The starting design is a 79-residue helical minibinder against the damage-inducible protein CinA from Pseudomonadota.

Target: MSSHLNLTLAAKNLGHFLNTTHMRLVTAESCTGGWLGQCITDISGSSAWYDRGFITYSNAAKTDMLQVQAETIERFGAVSAEVARQMTQGALQNSLADYAIAITGVAGPTGGTTEKPVGTVYIAWQKRTQLAHVTLEYFIGNRQEIRQQAVYTALNLIPAELSAIKSA

Starting design: DLLEKLISEAYEELKKSGIISAEDLENGKMSEKFREYYLSKFGISEEDFEELSSEYSYEDLLQNVINHLEFSIRYKKKR

The two are predicted to dock like this:
């Protein structure tokens, strides 16, 4: 277990920020397979701030569930900033949430390329009235360690954004 | 290297503010200032914090604060 990754504390923090701003969250997961949603739903009372999660593990699921364009997947790959943005947009359109988080990446041990090696993960977050933000991460470790780091990062992005606004 | 710098910056900010001190860290004793900072920063109630502090050590909770600050610095430029 990574000594500095406490998923439960991160999920509790996320819930406190969303509760105080009266916002609901939707998630869209590919390589993390539902782990993000599982961490969120582990928190008692999360139904007050968590709306739903989409597990779009295949390219077809991204298109069918979230209206990610097949041309975008073909042109940029499923692991791309463009697809991550469309995943958050689609999650918002198919939910009642105010915020979306999307994860798509290469968890390994196979499936990496020179351009997108194992550990390449795009994480997008988007408030309903705004354009999506995307971060590109290169996580190190085995398949489970890469997925865990992706979940941890995703849990911290909205609190970090909301905390920065309060600090300003 | 950047991560190490951000973590060090977060620690120094907390020390300058009096939220943490070398004495408190050495003794493993959470100050009232740290408690109040945590409650305010994460928007939690006193009851919820009592539950957290019964489950997590001072070092765990401080690490959570440091990680949160590091994320805030690292990702604010990506907005």
């Amino acid at each position: 277990m990574s000594s500095h990754l406490n998923l439960t504390l991160a999920a509790k923090n996320l819930g406190h920020f969303l509760n105080t701003t009266h916002m609901r969250l939707v998630t869209a997961e590919s390589c993390t397979g539902g782990w993000l949603g599982q961490c969120i739903t582990d928190i008692s009372g999360s139904s007050a701030w968590y709306d739903r999660g989409f597990i779009t593990y295949s390219n077809a699921a991204k298109t069918d569930m979230l209206q990610v364009q097949a041309e975008t997947i073909e042109r940029f790959g499923a692991v791309s900033a463009e697809v991550a943005r469309q995943m958050t947009q689609g999650a918002l359109q198919n939910s009642l949430a105010d915020y979306a988080i999307a994860i798509t990446g290469v968890a390994g041990p196979t499936g990496g390329t020179t351009e997108k090696p194992v550990g390449t993960v795009y994480i997008a977050w988007q408030k309903r009235t705004q354009l999506a933000h995307v971060t590109l991460e290169y996580f190190i470790g085995n398949r489970q360690e890469i997925r865990q780091q992706a979940v941890y990062t995703a849990l911290n992005l909205i609190p970090a954004e909301l905390s920065a606004i309060k600090s300003a | 290297d950047l991560l190490e710098k951000l973590i060090s910056e977060a620690y120094e900010e907390l020390k300058k503010s009096g939220i943490i001190s070398a004495e408190d860290l050495e003794n493993g004793k959470m100050s009232e200032k740290f408690r109040e900072y945590y409650l305010s920063k994460f928007g939690i109630s006193e009851e919820d914090f009592e539950e957290l502090s019964s489950e997590y050590s001072y070092e765990d909770l401080l690490q959570n604060v440091i990680n949160h600050l590091e994320f805030s610095i690292r990702y604010k430029k990506k907005r």

The binder's fifth helix lies along the target: N64, N67, H68 and F71 meet target residues including L9, N13, Y152, N156 and S163, while Y75, K78 and R79 reach a target strand from H133 to E137. Binder F42, I44, D48, L52 and Y56 cover the target's L9, N13 and H16.

All structures and binding changes here come from computation, not from laboratory measurement. Each variant is compared with the parent, the best design up to that point.

Does Y38W leave the binder's affinity intact?

Prediction: No, affinity drops. Y38, in the binder's third helix, only grazes target L9 and N13, and with tryptophan the complex cannot be modelled reliably. The larger ring may not fit there.

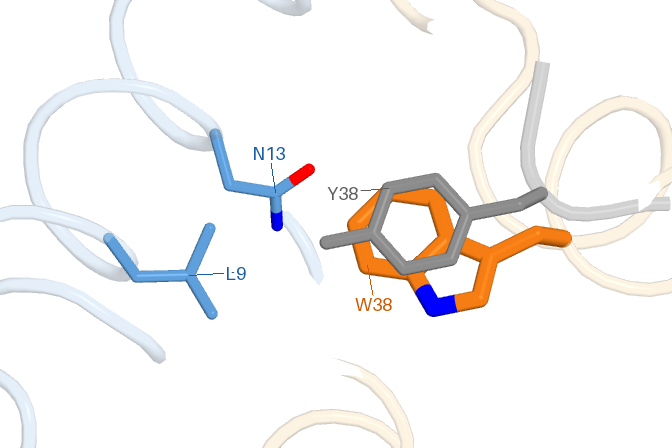
Y38W beside target L9 and N13, with the old side chain gray, the new one orange and target residues blue. Here and below, any dashes link polar atoms that lie close in one sampled model; the text goes by what most predictions agree on, which may be fewer bonds.

What effect does I44M have on affinity?

Prediction: None discernible. Methionine in this binder loop rests against target H16 just as isoleucine does, so either nonpolar side chain seems adequate. Binder Y38 gains a hydrogen bond to target N13, but the parent stays.

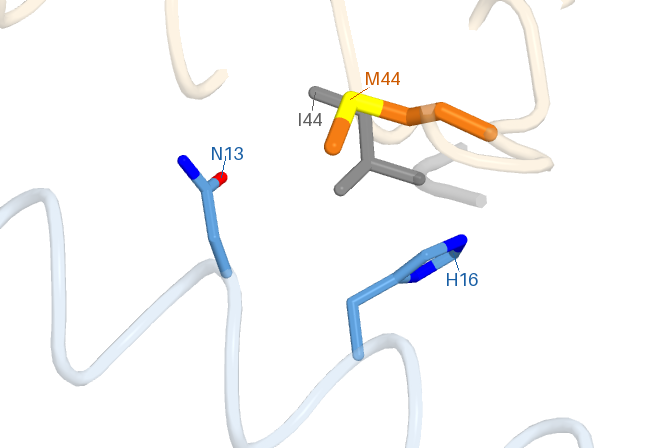
I44M with target N13 and H16.

Is Y56I/R79A a neutral change as far as binding goes?

Prediction: No, it is detrimental. In the parent, loop residues Y56 and R79 lie against target L9 and H133, respectively. The variant has no dependable placement, and either mutation could be responsible.

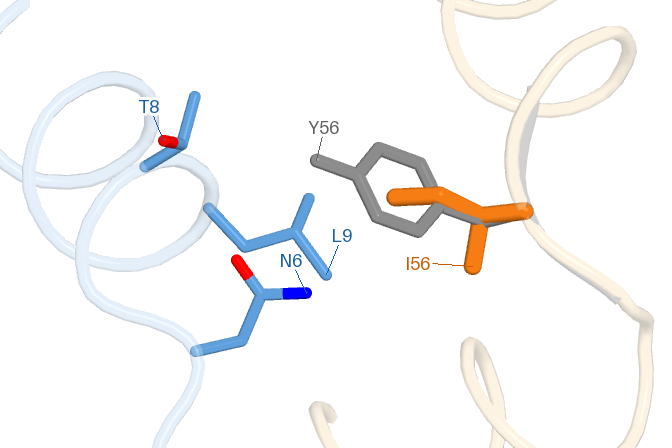
Y56I, laid onto the parent's pose, with target N6, T8 and L9.

Does Y56R/N67L make this a weaker binder?

Prediction: Yes, weaker. It puts a charge where Y56 meets the nonpolar target L9, and leucine cannot make N67's hydrogen bond to target Y152. Both could hurt, but the new contacts are too uncertain to read.

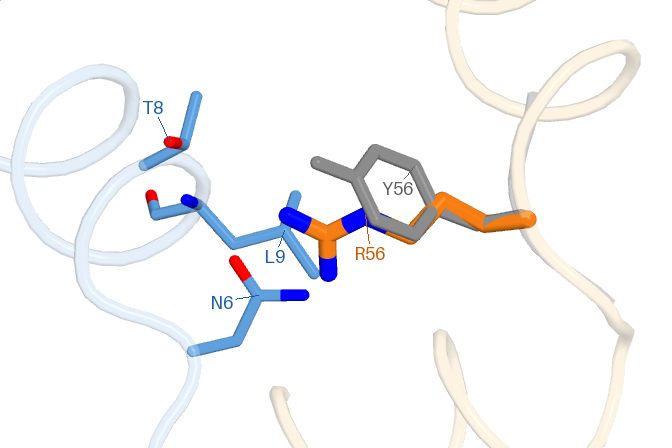
Y56R, laid onto the parent's pose, with target N6, T8 and L9.

Does affinity survive Y56M?

Prediction: No, it falls, and the binder's position becomes uncertain. This mutation stands alone, so a flexible nonpolar chain appears to be a poor substitute for the ring against target L9.

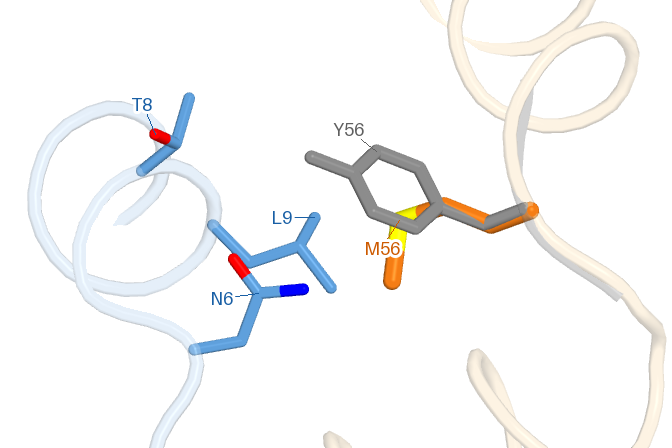
Y56M, laid onto the parent's pose, with target N6, T8 and L9.

How does L52F affect affinity?

Prediction: Affinity decreases. L52, in the binder's fourth helix, also touches target L9, and phenylalanine leaves no trustworthy arrangement. The ring may be too bulky for the space leucine fills.

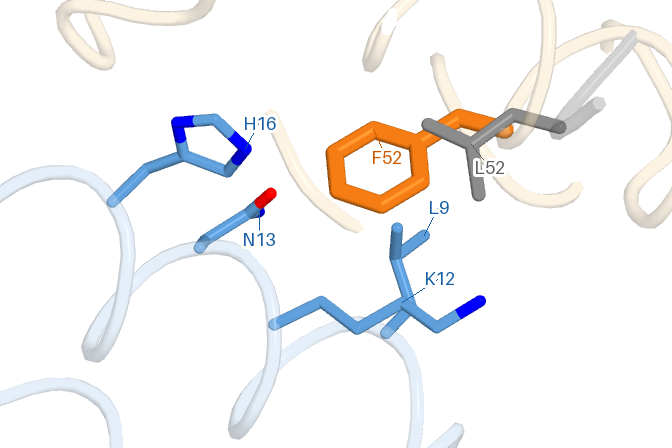
L52F with target L9, K12, N13 and H16.

Is Y56L neutral for binding?

Prediction: No, it is harmful, and the binder again lacks a clear placement. Like methionine, leucine is nonpolar but not flat, suggesting that shape matters beside target L9.

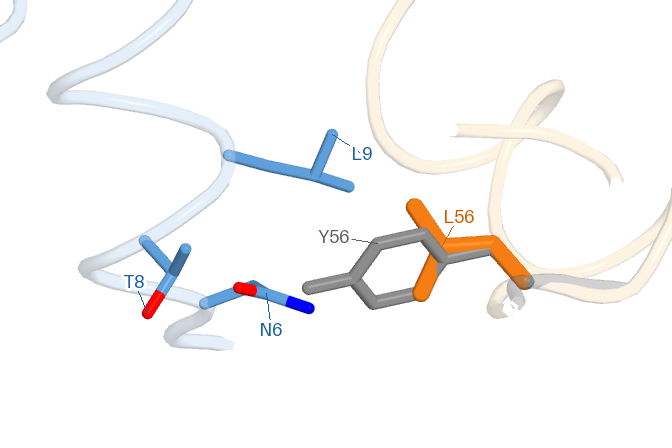
Y56L, laid onto the parent's pose, with target N6, T8 and L9.

Does I44V/Y56V weaken the binder?

Prediction: Yes, it does. Both side chains shrink, one at target H16 and one at L9, and the modelled complex becomes unreliable. Lost packing is plausible, though the blame cannot be divided.

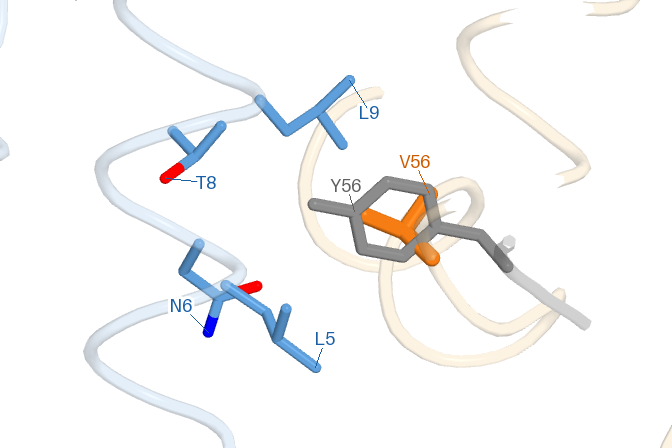
Y56V with target L5, N6, T8 and L9.

Is affinity preserved with K41S/I44Q?

Prediction: No, it drops. Serine is probably too short for the hydrogen bond that binder K41 makes to target S163, and glutamine puts a polar group against target H16. With the variant's placement in doubt, neither explanation is established.

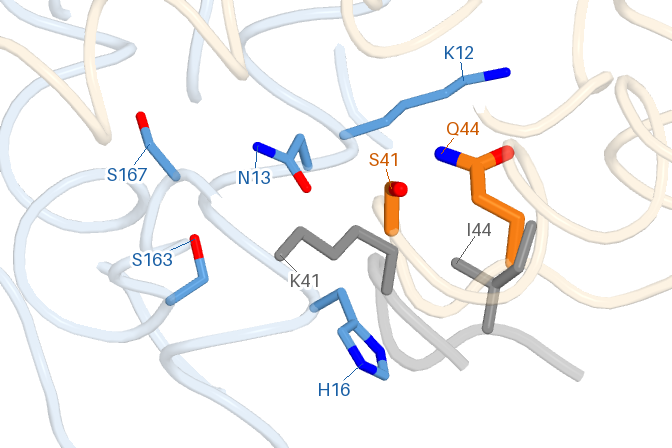
K41S/I44Q with target K12, N13, H16, S163 and S167.

What does F71L do to affinity?

Prediction: Affinity increases greatly. F71, in the fifth helix, presses on target Y152, T153 and N156; leucine touches T153 and L157 instead, and the binder shifts. Binder Y38 now packs against and hydrogen-bonds to target N13, and binder D48 hydrogen-bonds to target H16, while the bonds from binder N64 to N13 and from binder H68 to S163 disappear. The smaller side chain probably lets the whole binder settle better. This variant becomes the parent.

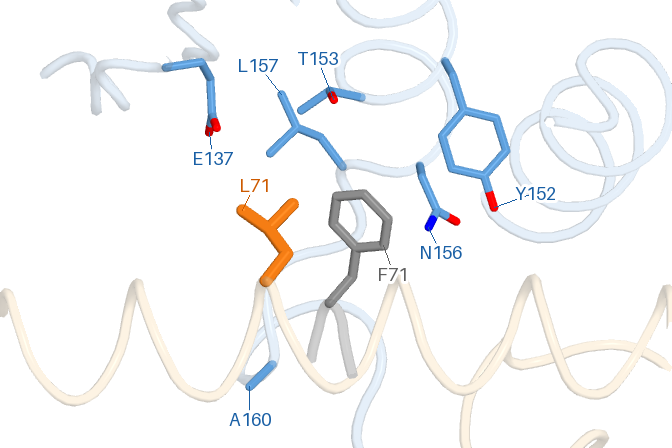
F71L with target E137, Y152, T153, N156, L157 and A160.

Is G43F/Y56F a neutral change?

Prediction: No, it is beneficial. Binder G43 hardly reaches the target, whereas F43 lies against F17 and L162, its backbone hydrogen-bonding to T20. F56 keeps the ring, drops the hydroxyl and extends its contact from target L9 to N6, T8 and K12. Binder H68 and Y75 lose packing against target I158 and H133. This variant alone cannot assign the credit, and both mutations carry forward.

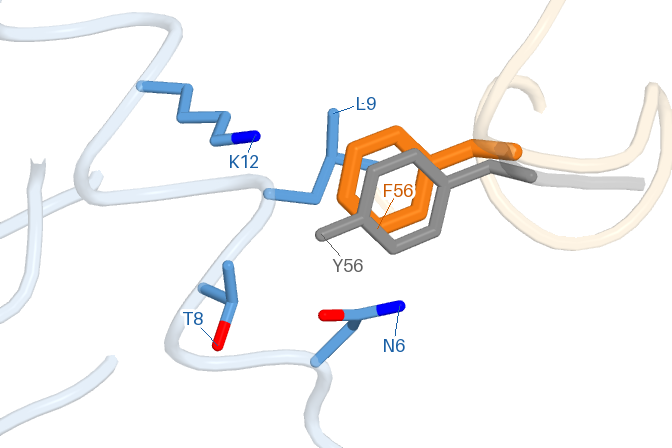
Y56F with target N6, T8, L9 and K12.

Does D48R/K76R give a weaker binder?

Prediction: Yes, much weaker. R48 still touches target H16 but loses the aspartate's hydrogen bond, and binder L52 trades target K12 and H16 for L9. Position 76 goes from brushing target I165 to no lasting contact. The charge reversal near target H16 and K12 is the likelier cause, although it is not isolated.

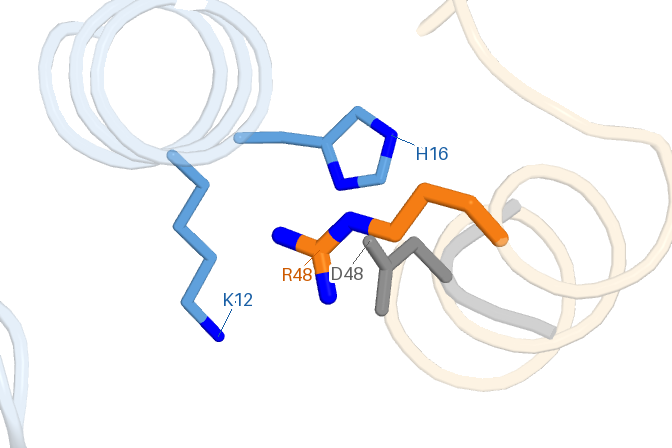
D48R with target K12 and H16.

Does Q63E leave affinity intact?

Prediction: Yes, it is intact. Binder Q63, in the fifth helix, only skims the target, while glutamate hydrogen-bonds to target S3 and H4. These bonds near the chain's end may be too exposed to add much. The parent is retained.

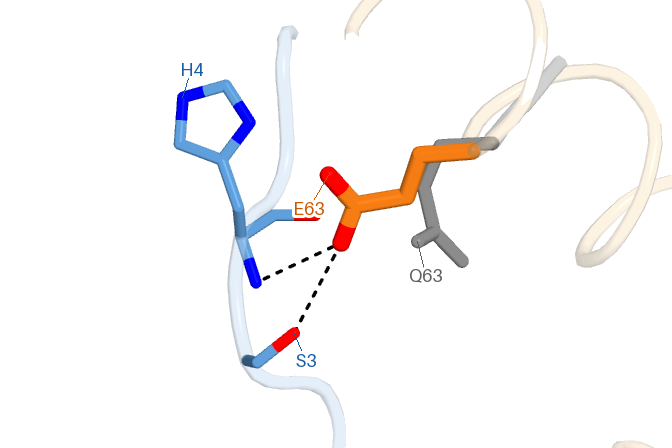
Q63E with target S3 and H4.

What is the effect of the reversion F43G?

Prediction: No discernible effect. The ring's packing against target F17 and L162 goes, as does the backbone bond to T20, while binder I44 picks up F17. This suggests that Y56F supplies most of the earlier gain. The parent keeps F43.

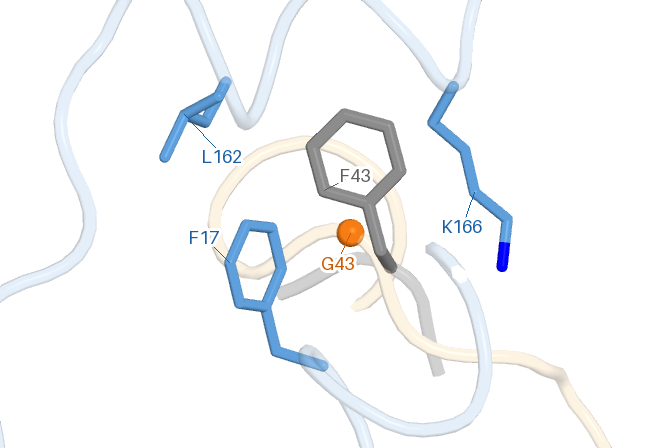
F43G with target F17, L162 and K166.

Is N64Q/R79I neutral for binding?

Prediction: Yes, neutral. Glutamine keeps the asparagine's contact with target L9 and hydrogen bonds to Y152 and N156, adding A10 but losing a backbone bond to N156. Either amide seems to serve. Neither residue at binder position 79 holds the target in this pose, and the parent stands.

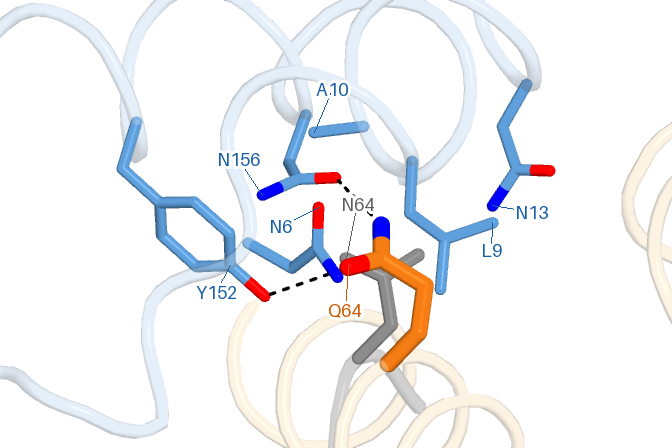
N64Q with target N6, L9, A10, N13, Y152 and N156.

Does K76E make the binder weaker?

Prediction: Not weaker; stronger, in fact. Binder K76 only brushes target I165, and glutamate makes no persistent contact, though binder H68 regains target I158. The contacts explain little; a more favorable charge near target K166 is one possibility. K76E joins the parent.

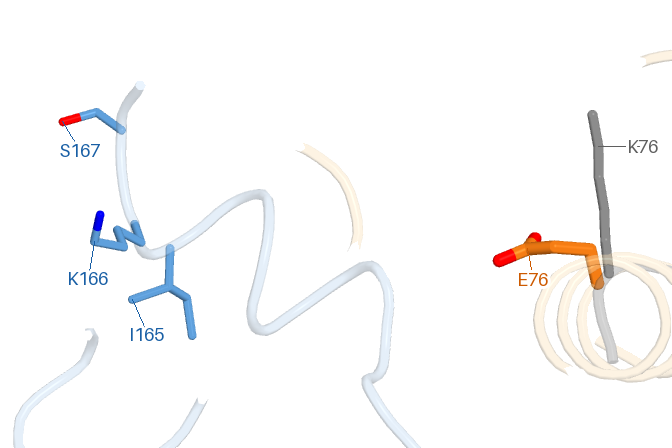
K76E with target I165, K166 and S167.

Does affinity hold up under S40E/Y75R?

Prediction: No, it drops. Binder position 40 stays clear of the target either way. R75 still lies against target W125 but exchanges tyrosine's hydrogen bond to H133 for a salt bridge with E161, and binder K78 loses its bond to the backbone of target L136. A looser hold on that strand may be the cause, though S40E cannot be excluded.

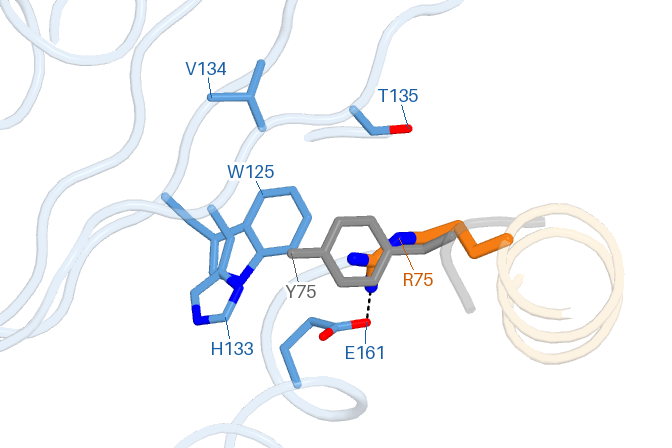
Y75R with target W125, H133, V134, T135 and E161.

The best design carries G43F/Y56F/F71L/K76E. It is predicted to bind far better than the starting design, with a confidently modelled interface.

Final design: DLLEKLISEAYEELKKSGIISAEDLENGKMSEKFREYYLSKFFISEEDFEELSSEFSYEDLLQNVINHLELSIRYEKKR

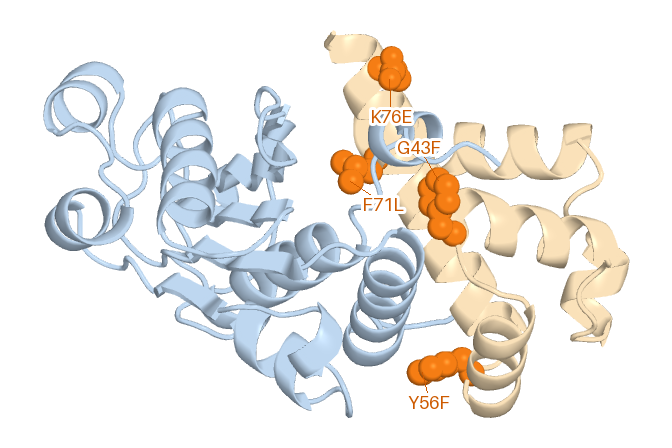
The final complex, with the target pale blue, the binder pale orange and side chains that differ from the start as orange spheres.

Along the target helix bearing L9, K12, N13 and H16, the predictions favor an aromatic ring at binder position 56, phenylalanine in the best design, with leucine at 52, tyrosine at 38 and a nonpolar residue at 44. Binder D48 hydrogen-bonds to target H16, and binder E55 forms a salt bridge with target K12.

At target T153 they favor leucine over phenylalanine at binder position 71, the largest single gain. Amides at binder positions 64 and 67 bond to target Y152, with 64 also reaching N156, and binder H68 holds target I158. Binder R74, Y75 and K78 fasten to the target strand at E137, H133 and L136. Glutamate is preferred at binder position 76, while extra contacts from 43 and 63 bring no clear benefit.

The predictions discourage larger rings at binder positions 38 and 52 and non-aromatic residues at 56. Arginine at 48 or 75 also looks unfavorable, although each appears only alongside another mutation.